Side-chain replacements in a nanobody modelled against BCTnown

The surface covered by the nanobody on BCTnown, a protein from Gammaproteobacteria, consisted mostly of helices and loops, and combined acidic side chains with aromatic and aliphatic ones. All structures and binding effects below were predicted by a model, and experiments might show otherwise.

Target sequence, possibly a single domain: MSLTKITEAKISALFNETGAFYAFSQKQLNEKKVDGVKYASLGGGLICPLSEAEKVNIGINTIYKNGIQEDIEINGIEGIIKRELFNYECFYTGEIDDCVDALESYEITQEEILAVFLKLRPTVDV

Starting nanobody: QVQLVESGGGLVQAGGSLRLSCAASGFEISSADFHWYRQAPGKEREWVAAINWKNGKTHYADSVKGRFTISRDNAKNTVYLQMNSLKPEDTAVYYCNVKIRGYGGPYFSYWGQGTQVTVSS

The predicted pose of the binder on its target:
């Protein structure tokens, strides 16, 4: 069970209510924007009408904060670290930087991630 | 929508070269990690190469190290796999994969449809 899966219904509802969407290029932004509407970028590709920026920001942060807590309750800290180490292919590359970035919002430290990486590395078939 | 389209596959004799392309749309590749995988008939999909968006470091499976080079062209929004000294064992469908970081912490993972590489002996 991933953070995306835990949160997707609530994120979809928020986006439908506010007109928010992800756009990762200028072309995608141009295709999705509505003429006459001013837009804000909240970072990470998240775009919304300027008038909705506070609502989207609060809503997104609340949804992911609660989703992160649920993920921790379901999977545990070590389980989450293991999941992301495999998701970003860290055992192939030897590089954990993507996991450090992804788990910053979980307040999981680089030291914790490295410890799990080193613990699991002898058992992983690469 | 995010899309990845692989191209550049084909039939080549052993010892030859091919350059695969992974054309990305719906996002800018300068913010995303890319991986190449391959799957030969009757085998599990295997990891081949990666390029890190942040530091540009590249990584390779031992079976291709020294022969394959992953690279990117941000202006063309395209990632490449240069394959040299090809062997029959490199015959597979090659897949491009990307992970994109979204606002709030989620990562999204996308796959292309693949391109066939066939290396004749």
């Amino acid at each position: 069970m991933s953070l995306t899966k835990i949160t997707e219904a609530k994120i979809s509802a928020l986006f439908n209510e506010t007109g928010a969407f992800y756009a990762f290029s200028q072309k995608q932004l141009n295709e999705k924007k509505v003429d006459g509407v001013k837009y804000a970028s909240l970072g990470g590709g998240l775009i919304c009408p300027l008038s909705e920026a506070e609502k989207v920001n609060i809503g997104i942060n609340t949804i992911y904060k609660n989703g992160i807590q649920e993920d921790i309750e379901i999977n545990g800290i070590e389980g989450i670290i293991k999941r992301e180490l495999f998701n970003y292919e860290c055992f192939y590359t030897g590089e954990i930087d993507d996991c450090v970035d992804a788990l910053e919002s979980y307040e999981i430290t680089q030291e914790e991630i490295l410890a799990v990486f080193l613990k699991l590395r002898p058992t992983v078939d690469v | 929508q995010v899309q990845l389209v692989e191209s550049g596959g084909g039939l080549v004799q052993a010892g030859g070269s091919l350059r695969l392309s992974c054309a990305a749309s719906g996002f800018e590749i300068s913010s995303a990690d890319f991986h190449w995988y391959r799957q030969a008939p009757g085998k599990e999909r295997e990891w081949v190469a990666a390029i890190n968006w942040k530091n540009g470091k590249t990584h390779y499976a031992d079976s291709v190290k020294g022969r394959f080079t992953i690279s990117r062209d941000n202006a063309k929004n395209t990632v490449y796999l240069q394959m040299n000294s090809l062997k029959p064992e490199d015959t597979a469908v090659y897949y491009c994969n990307v992970k994109i970081r979204g606002y709030g912490g989620p990562y999204f993972s996308y796959w292309g449809q693949g391109t066939q590489v066939t290396v004749s002996s």

Residues were numbered sequentially along each chain, not by an antibody scheme. Each mutant was made from, and compared with, the best design so far, termed the incumbent.

Phe108→Glu, in the binder's third complementarity-determining region (CDR3), was predicted to be neutral and was not kept. The ring had rested against target Tyr22, whereas glutamate found no stable partner. A new contact between binder Pro106 and target Thr4 may have compensated.

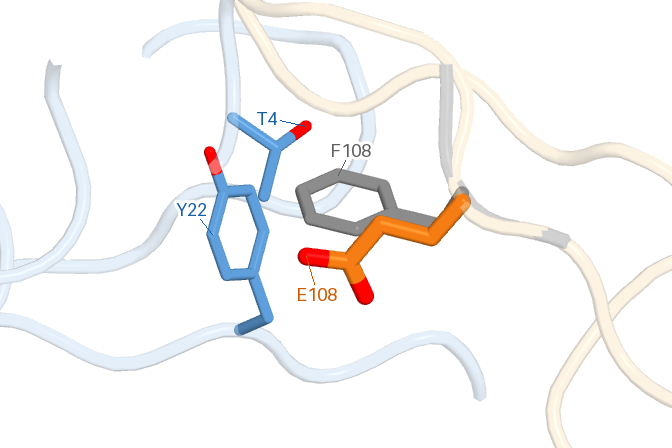
Phe108→Glu, with the old side chain gray, the new one orange, and target Thr4 and Tyr22 blue. Only one of the repeated predictions is pictured each time, with dashes for its possible hydrogen bonds; the discussion ignores those that don't recur across predictions.

Asn52→Arg and Asn55→Ser in CDR2, with Phe108→Val, were disfavored by the calculation. Binder Asn55 had hydrogen-bonded to target Glu95, while Asn52 had only grazed target Glu95 and Asp98. The mutant could not be placed reliably, so its contacts offered no explanation.

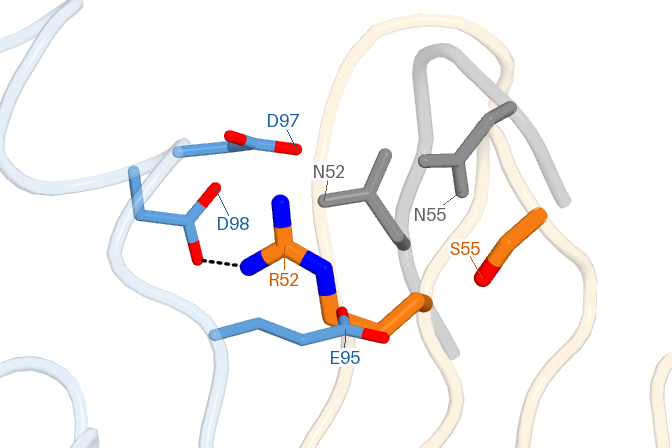
Asn52→Arg and Asn55→Ser, with target Glu95, Asp97 and Asp98.

Phe108→Tyr gave a large predicted gain and became the incumbent. The hydroxyl-bearing ring lay against target Thr4 instead of Tyr22. Binder Ile100 lost contact with target Phe24, and binder Tyr103 lost its backbone hydrogen bond to target Gly44, so the contacts did not readily explain the gain.

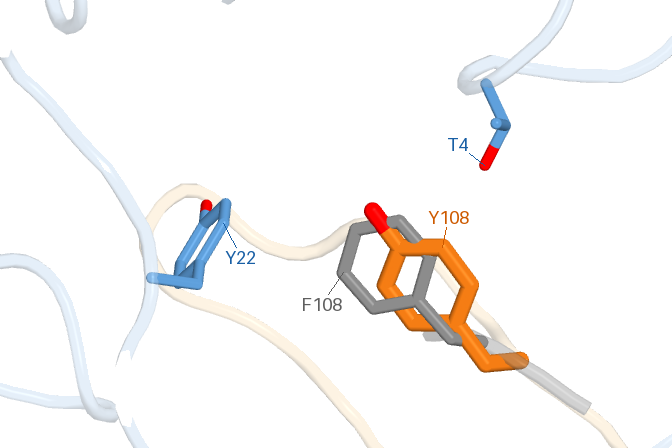
Phe108→Tyr, with target Thr4 and Tyr22.

Tyr108→Glu with Ser109→Asn lowered predicted affinity. Glutamate kept the packing against target Thr4 and added a hydrogen bond, while asparagine bonded to target Asn87, where serine had lacked a partner. Losses elsewhere may have outweighed these additions, including the salt bridge from binder Lys57 to target Glu95.

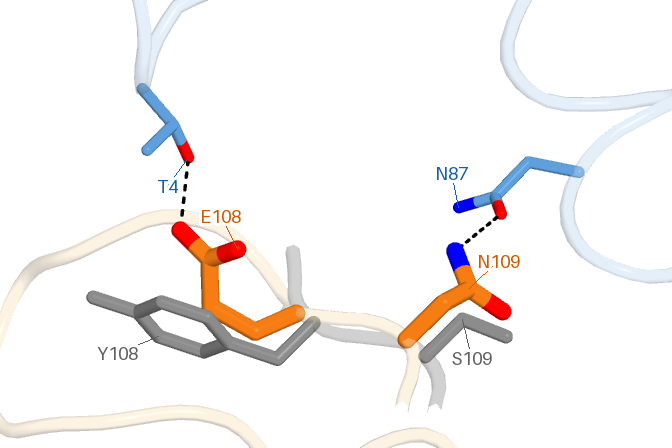
Tyr108→Glu and Ser109→Asn, with target Thr4 and Asn87.

Arg101→Lys with Tyr103→Met, both in CDR3, was predicted to be strongly deleterious. Arginine had formed a salt bridge with target Asp101, whereas lysine bonded only to its backbone. Methionine kept target Leu42, Gly43 and Leu46 but gave up Tyr22, Ile60 and a hydrogen bond to Asn57. Either change could have contributed.

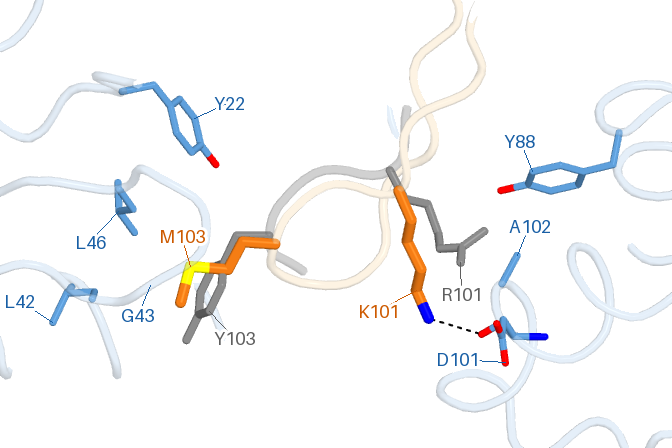
Arg101→Lys and Tyr103→Met, with target Tyr22, Leu42, Leu46 and Asp101.

Asp33→Arg in CDR1, with Arg101→Lys and Tyr108→Glu, produced a predicted loss. Arg33 replaced a like-charge approach to target Asp98 with salt bridges to Asp98 and Asp101, and Glu108 bonded to target Thr4. However, binder position 101 again lost its salt bridge, and binder Tyr107 its bond to the target Asn87 backbone, perhaps offsetting the improved charge match.

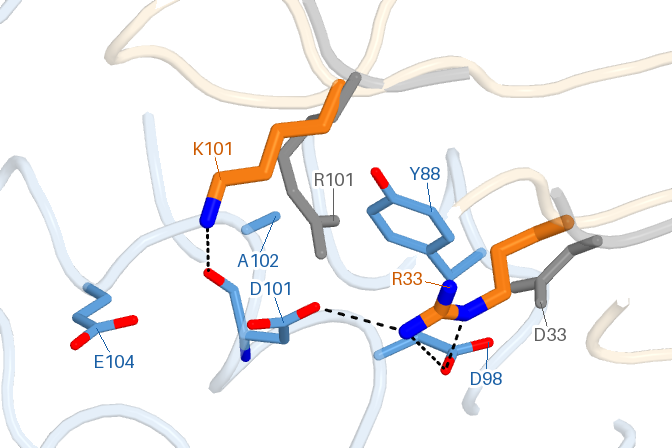
Asp33→Arg and Arg101→Lys, with target Tyr88, Asp98 and Asp101.

Arg101→Lys, Tyr103→Met and Ser109→Asn together were strongly disfavored. Lysine here retained the salt bridge to target Asp101, and asparagine bonded to target Asn87, but methionine reached only target Gly43 and Leu46. Losing the tyrosine's broad packing was a plausible cause.

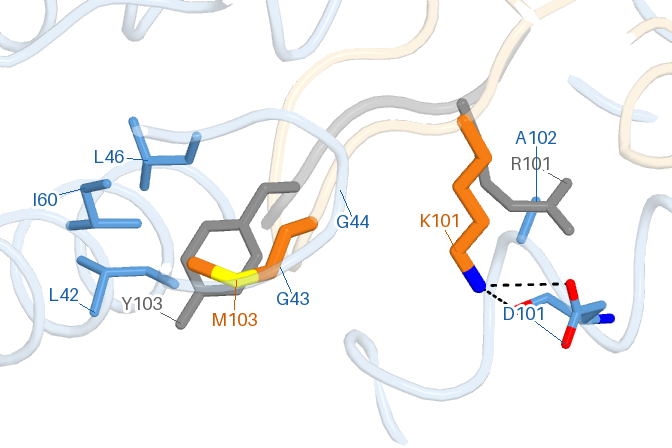
Arg101→Lys and Tyr103→Met, with target Gly43, Leu46, Ile60 and Asp101.

Arg101→Lys, Tyr103→Met and Tyr108→Glu together raised predicted affinity, and all three were carried forward. The nanobody shifted, seating methionine against target Ile60 and Tyr64, hydrophobic partners suited to its flexible chain. Lysine paired with target Asp101, glutamate bonded to target Thr4, and the binder Gly104 backbone bonded to target Ser105. Since the first two replacements had been strongly deleterious as a pair, Glu108 made the difference in this background, possibly by supporting the new orientation.

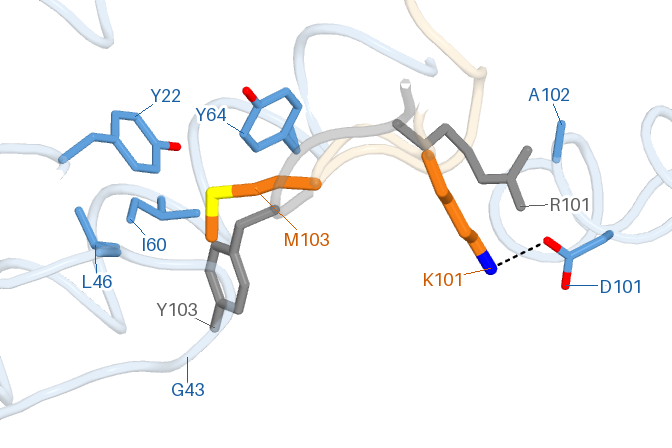
Arg101→Lys and Tyr103→Met, with target Ile60, Tyr64 and Asp101.

Gly105→Lys was predicted to be very harmful. Glycine had lightly touched target Ala102 and Ser105; lysine lay against target Tyr22, and the nanobody moved. The salt bridge to target Asp101, the backbone bond to target Ser105 and the methionine's contact with target Tyr64 disappeared, suggesting that the loop could not accommodate a long side chain here.

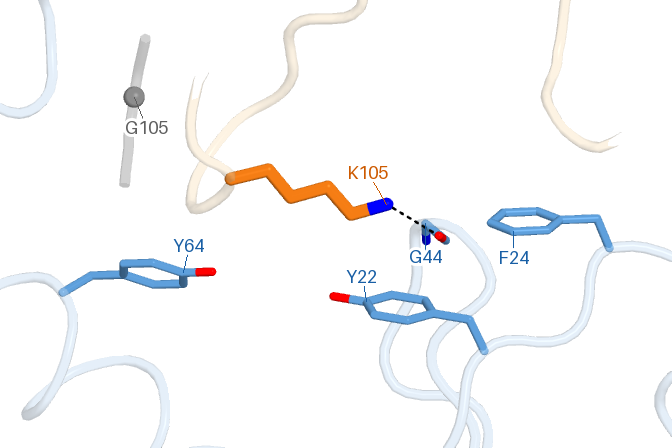
Gly105→Lys, with the old binder overlaid on the new pose and target Tyr22, Phe24, Gly44 and Tyr64.

Asn52→Trp, Asn55→Asp and Gly105→Gln gave a large predicted loss. The original residues had made only marginal contacts, and no dependable arrangement emerged for the mutant. Added bulk or negative charge near target Glu95 and Asp98 might have mattered, as might removal of the glycine.

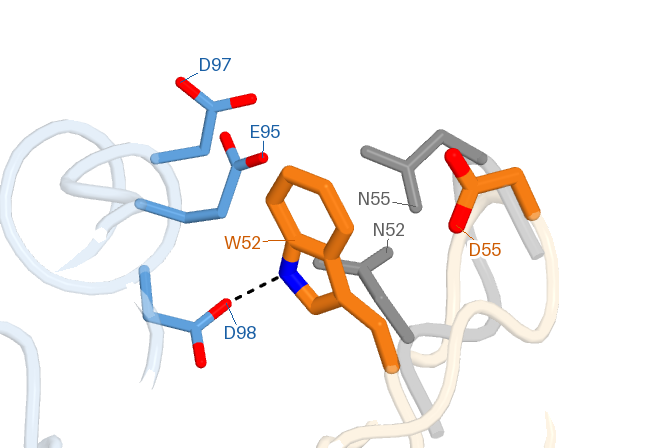
Asn52→Trp and Asn55→Asp, with target Glu95, Asp97 and Asp98.

Ser109→Asn alone was predicted to be harmless, with no clear gain, and the incumbent stood. Unlike serine, asparagine hydrogen-bonded to target Asn87, and the binder Tyr107 backbone now did too. Such bonds may do little more than replace those made with water.

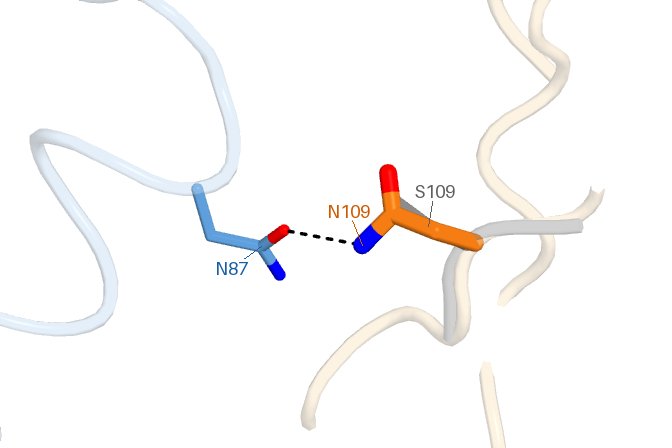
Ser109→Asn, with target Asn87.

With Asn52→Ser, Lys57→Arg and Lys101→Arg, predicted affinity was much lower. Serine had no lasting contact, and Arg57 preserved the salt bridge to target Glu95. Arg101 bonded to the backbone of target Asp101 instead of pairing with its charge, and binder Tyr107 lost its bond to that aspartate, which may explain the decline.

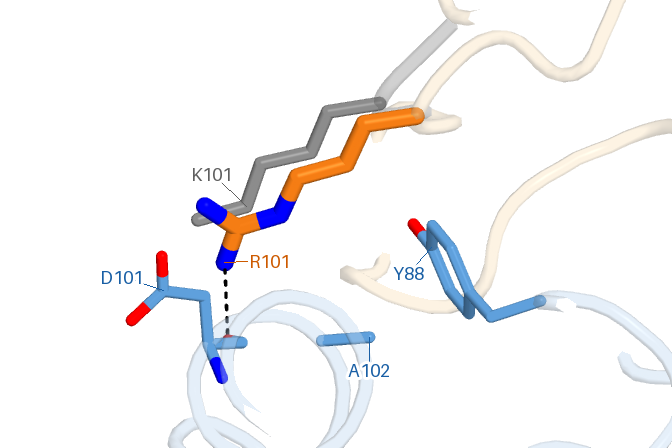
Lys101→Arg, with target Tyr88, Asp101 and Ala102.

The calculation strongly disfavored Asn52→Asp, Asn55→Asp and Lys101→Arg. Asp52 brought a like charge close to target Asp98, Asp55 had no stable partner, and the salt bridge from binder position 101 moved from target Asp101 to Asp98. Binder Tyr107 also lost its bonds to target Tyr88 and Asp101. Repulsion and CDR3 disruption could not be separated.

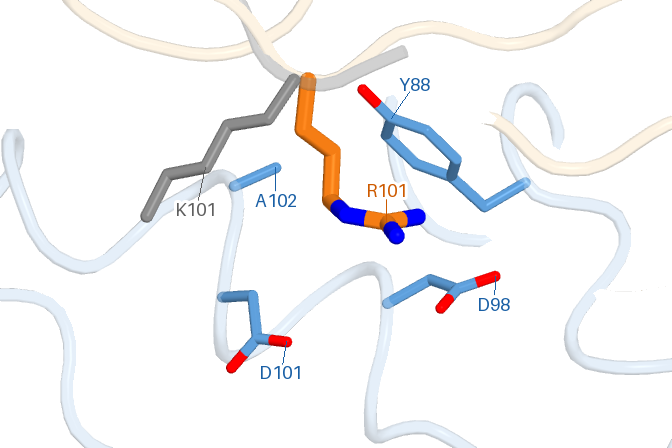
Lys101→Arg, with target Tyr88, Asp98, Asp101 and Ala102.

Lys54→Arg, Tyr107→Phe and Glu108→Phe were predicted to be highly deleterious. Arg54 formed salt bridges with target Asp97, Asp98 and Asp101, where lysine had hardly made contact. However, Phe107 lacked the tyrosine's bonds to target Asp101 and Tyr88, and Phe108 lost the bond to target Thr4. These polar contacts may have mattered more than the added charge pairs.

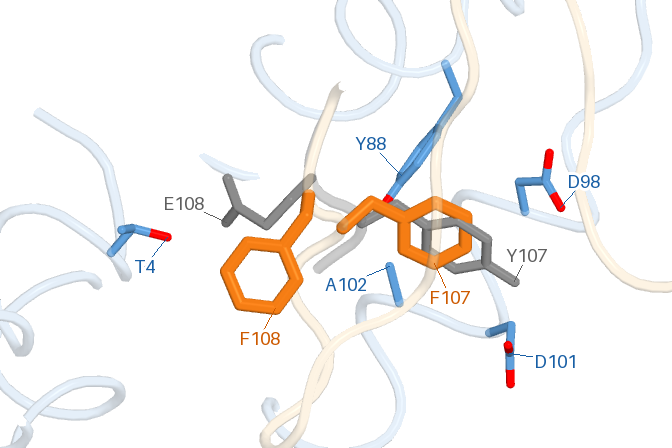
Tyr107→Phe and Glu108→Phe, with target Thr4, Tyr88 and Asp101.

Gly104→Met caused a large predicted loss. Methionine reached target Tyr64, but the backbone bond to target Ser105 vanished and binder Lys101 no longer packed against target Asp101. Glycine probably allowed a loop conformation that the extra packing could not make up for.

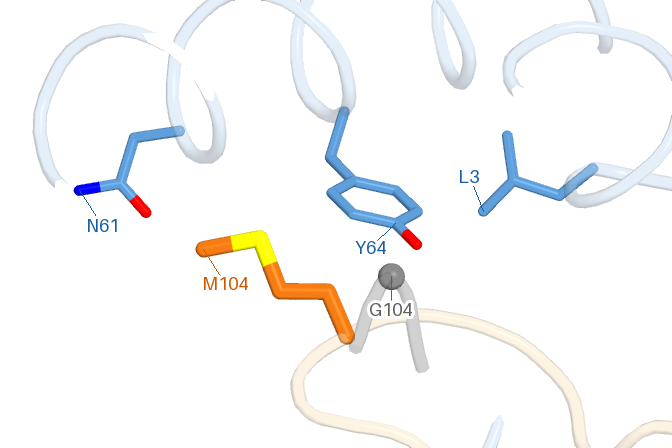
Gly104→Met, with target Leu3, Asn61 and Tyr64.

Gly26→Asn with Asp33→Arg, both in CDR1, was predicted to be beneficial and became the incumbent. Glycine had merely brushed target Phe24, whereas asparagine hydrogen-bonded to target Gln28. Arginine turned a likely repulsion from target Asp98 into packing and a salt bridge, this time with binder Lys101 still paired to target Asp101. Neither replacement was tested alone.

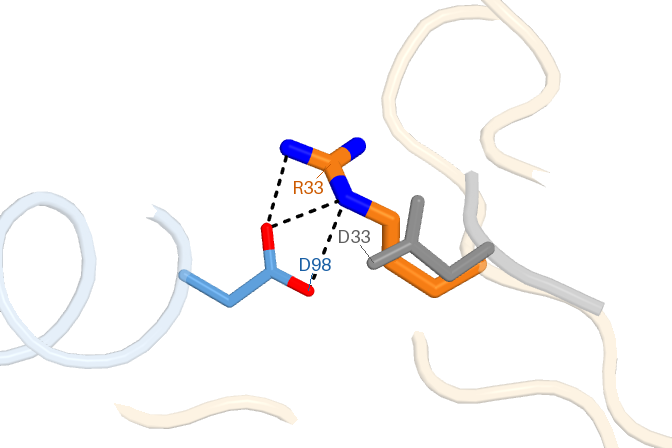
Asp33→Arg, with target Asp98.

Asn26→Leu, Lys101→Asn and Met103→Ile sharply lowered predicted affinity. Leucine could not keep the bond to target Gln28, asparagine touched target Ala102 without a salt bridge, and branched isoleucine lost hold of target Ile60 and Tyr64. The nanobody repositioned, and new salt bridges from binder Arg33 to target Glu95 and Asp97 apparently did not compensate.

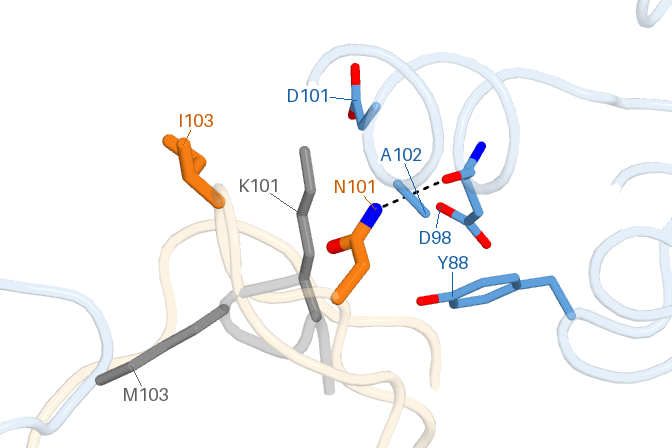
Lys101→Asn and Met103→Ile, with the old binder overlaid on the new pose and target Tyr88, Asp98, Asp101 and Ala102.

The best design overall carried Gly26→Asn, Asp33→Arg, Arg101→Lys, Tyr103→Met and Phe108→Glu. It was strongly favored over the start by the calculation, and its interface was modelled with confidence.

Final sequence: QVQLVESGGGLVQAGGSLRLSCAASNFEISSARFHWYRQAPGKEREWVAAINWKNGKTHYADSVKGRFTISRDNAKNTVYLQMNSLKPEDTAVYYCNVKIKGMGGPYESYWGQGTQVTVSS

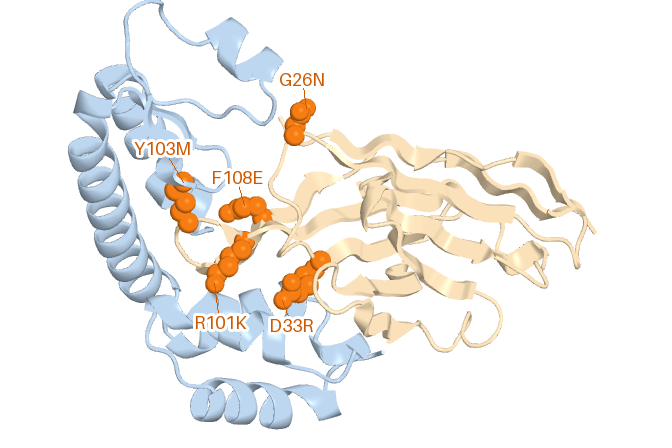
The final complex, with the target pale blue, the binder pale orange and the changed side chains as orange spheres.

In sum, the predictions favored well-placed positive charges facing the acidic surface: binder Arg33, Lys57 and Lys101 against target Asp98, Glu95 and Asp101, respectively. In CDR3 they favored Lys101 as a set with a flexible hydrophobic Met103, on target Ile60 and Tyr64, and a hydrogen-bonding Glu108, at target Thr4. Binder Tyr107 supplied a ring for target Tyr88 and a hydroxyl for Asp101, and binder Asn26 an amide for target Gln28. Binder His35, Tyr37, Trp47 and His59 covered the target between Glu89 and Glu95, but like Lys99 and Pro106 they were never varied.

The predictions argued against bulky replacements for binder Gly104 and Gly105 and, less certainly because the changes came in groups, against acidic residues at binder positions 52 and 55. They also disfavored adding salt bridges or hydrogen bonds at the expense of the established CDR3 contacts, particularly those with target Asp101.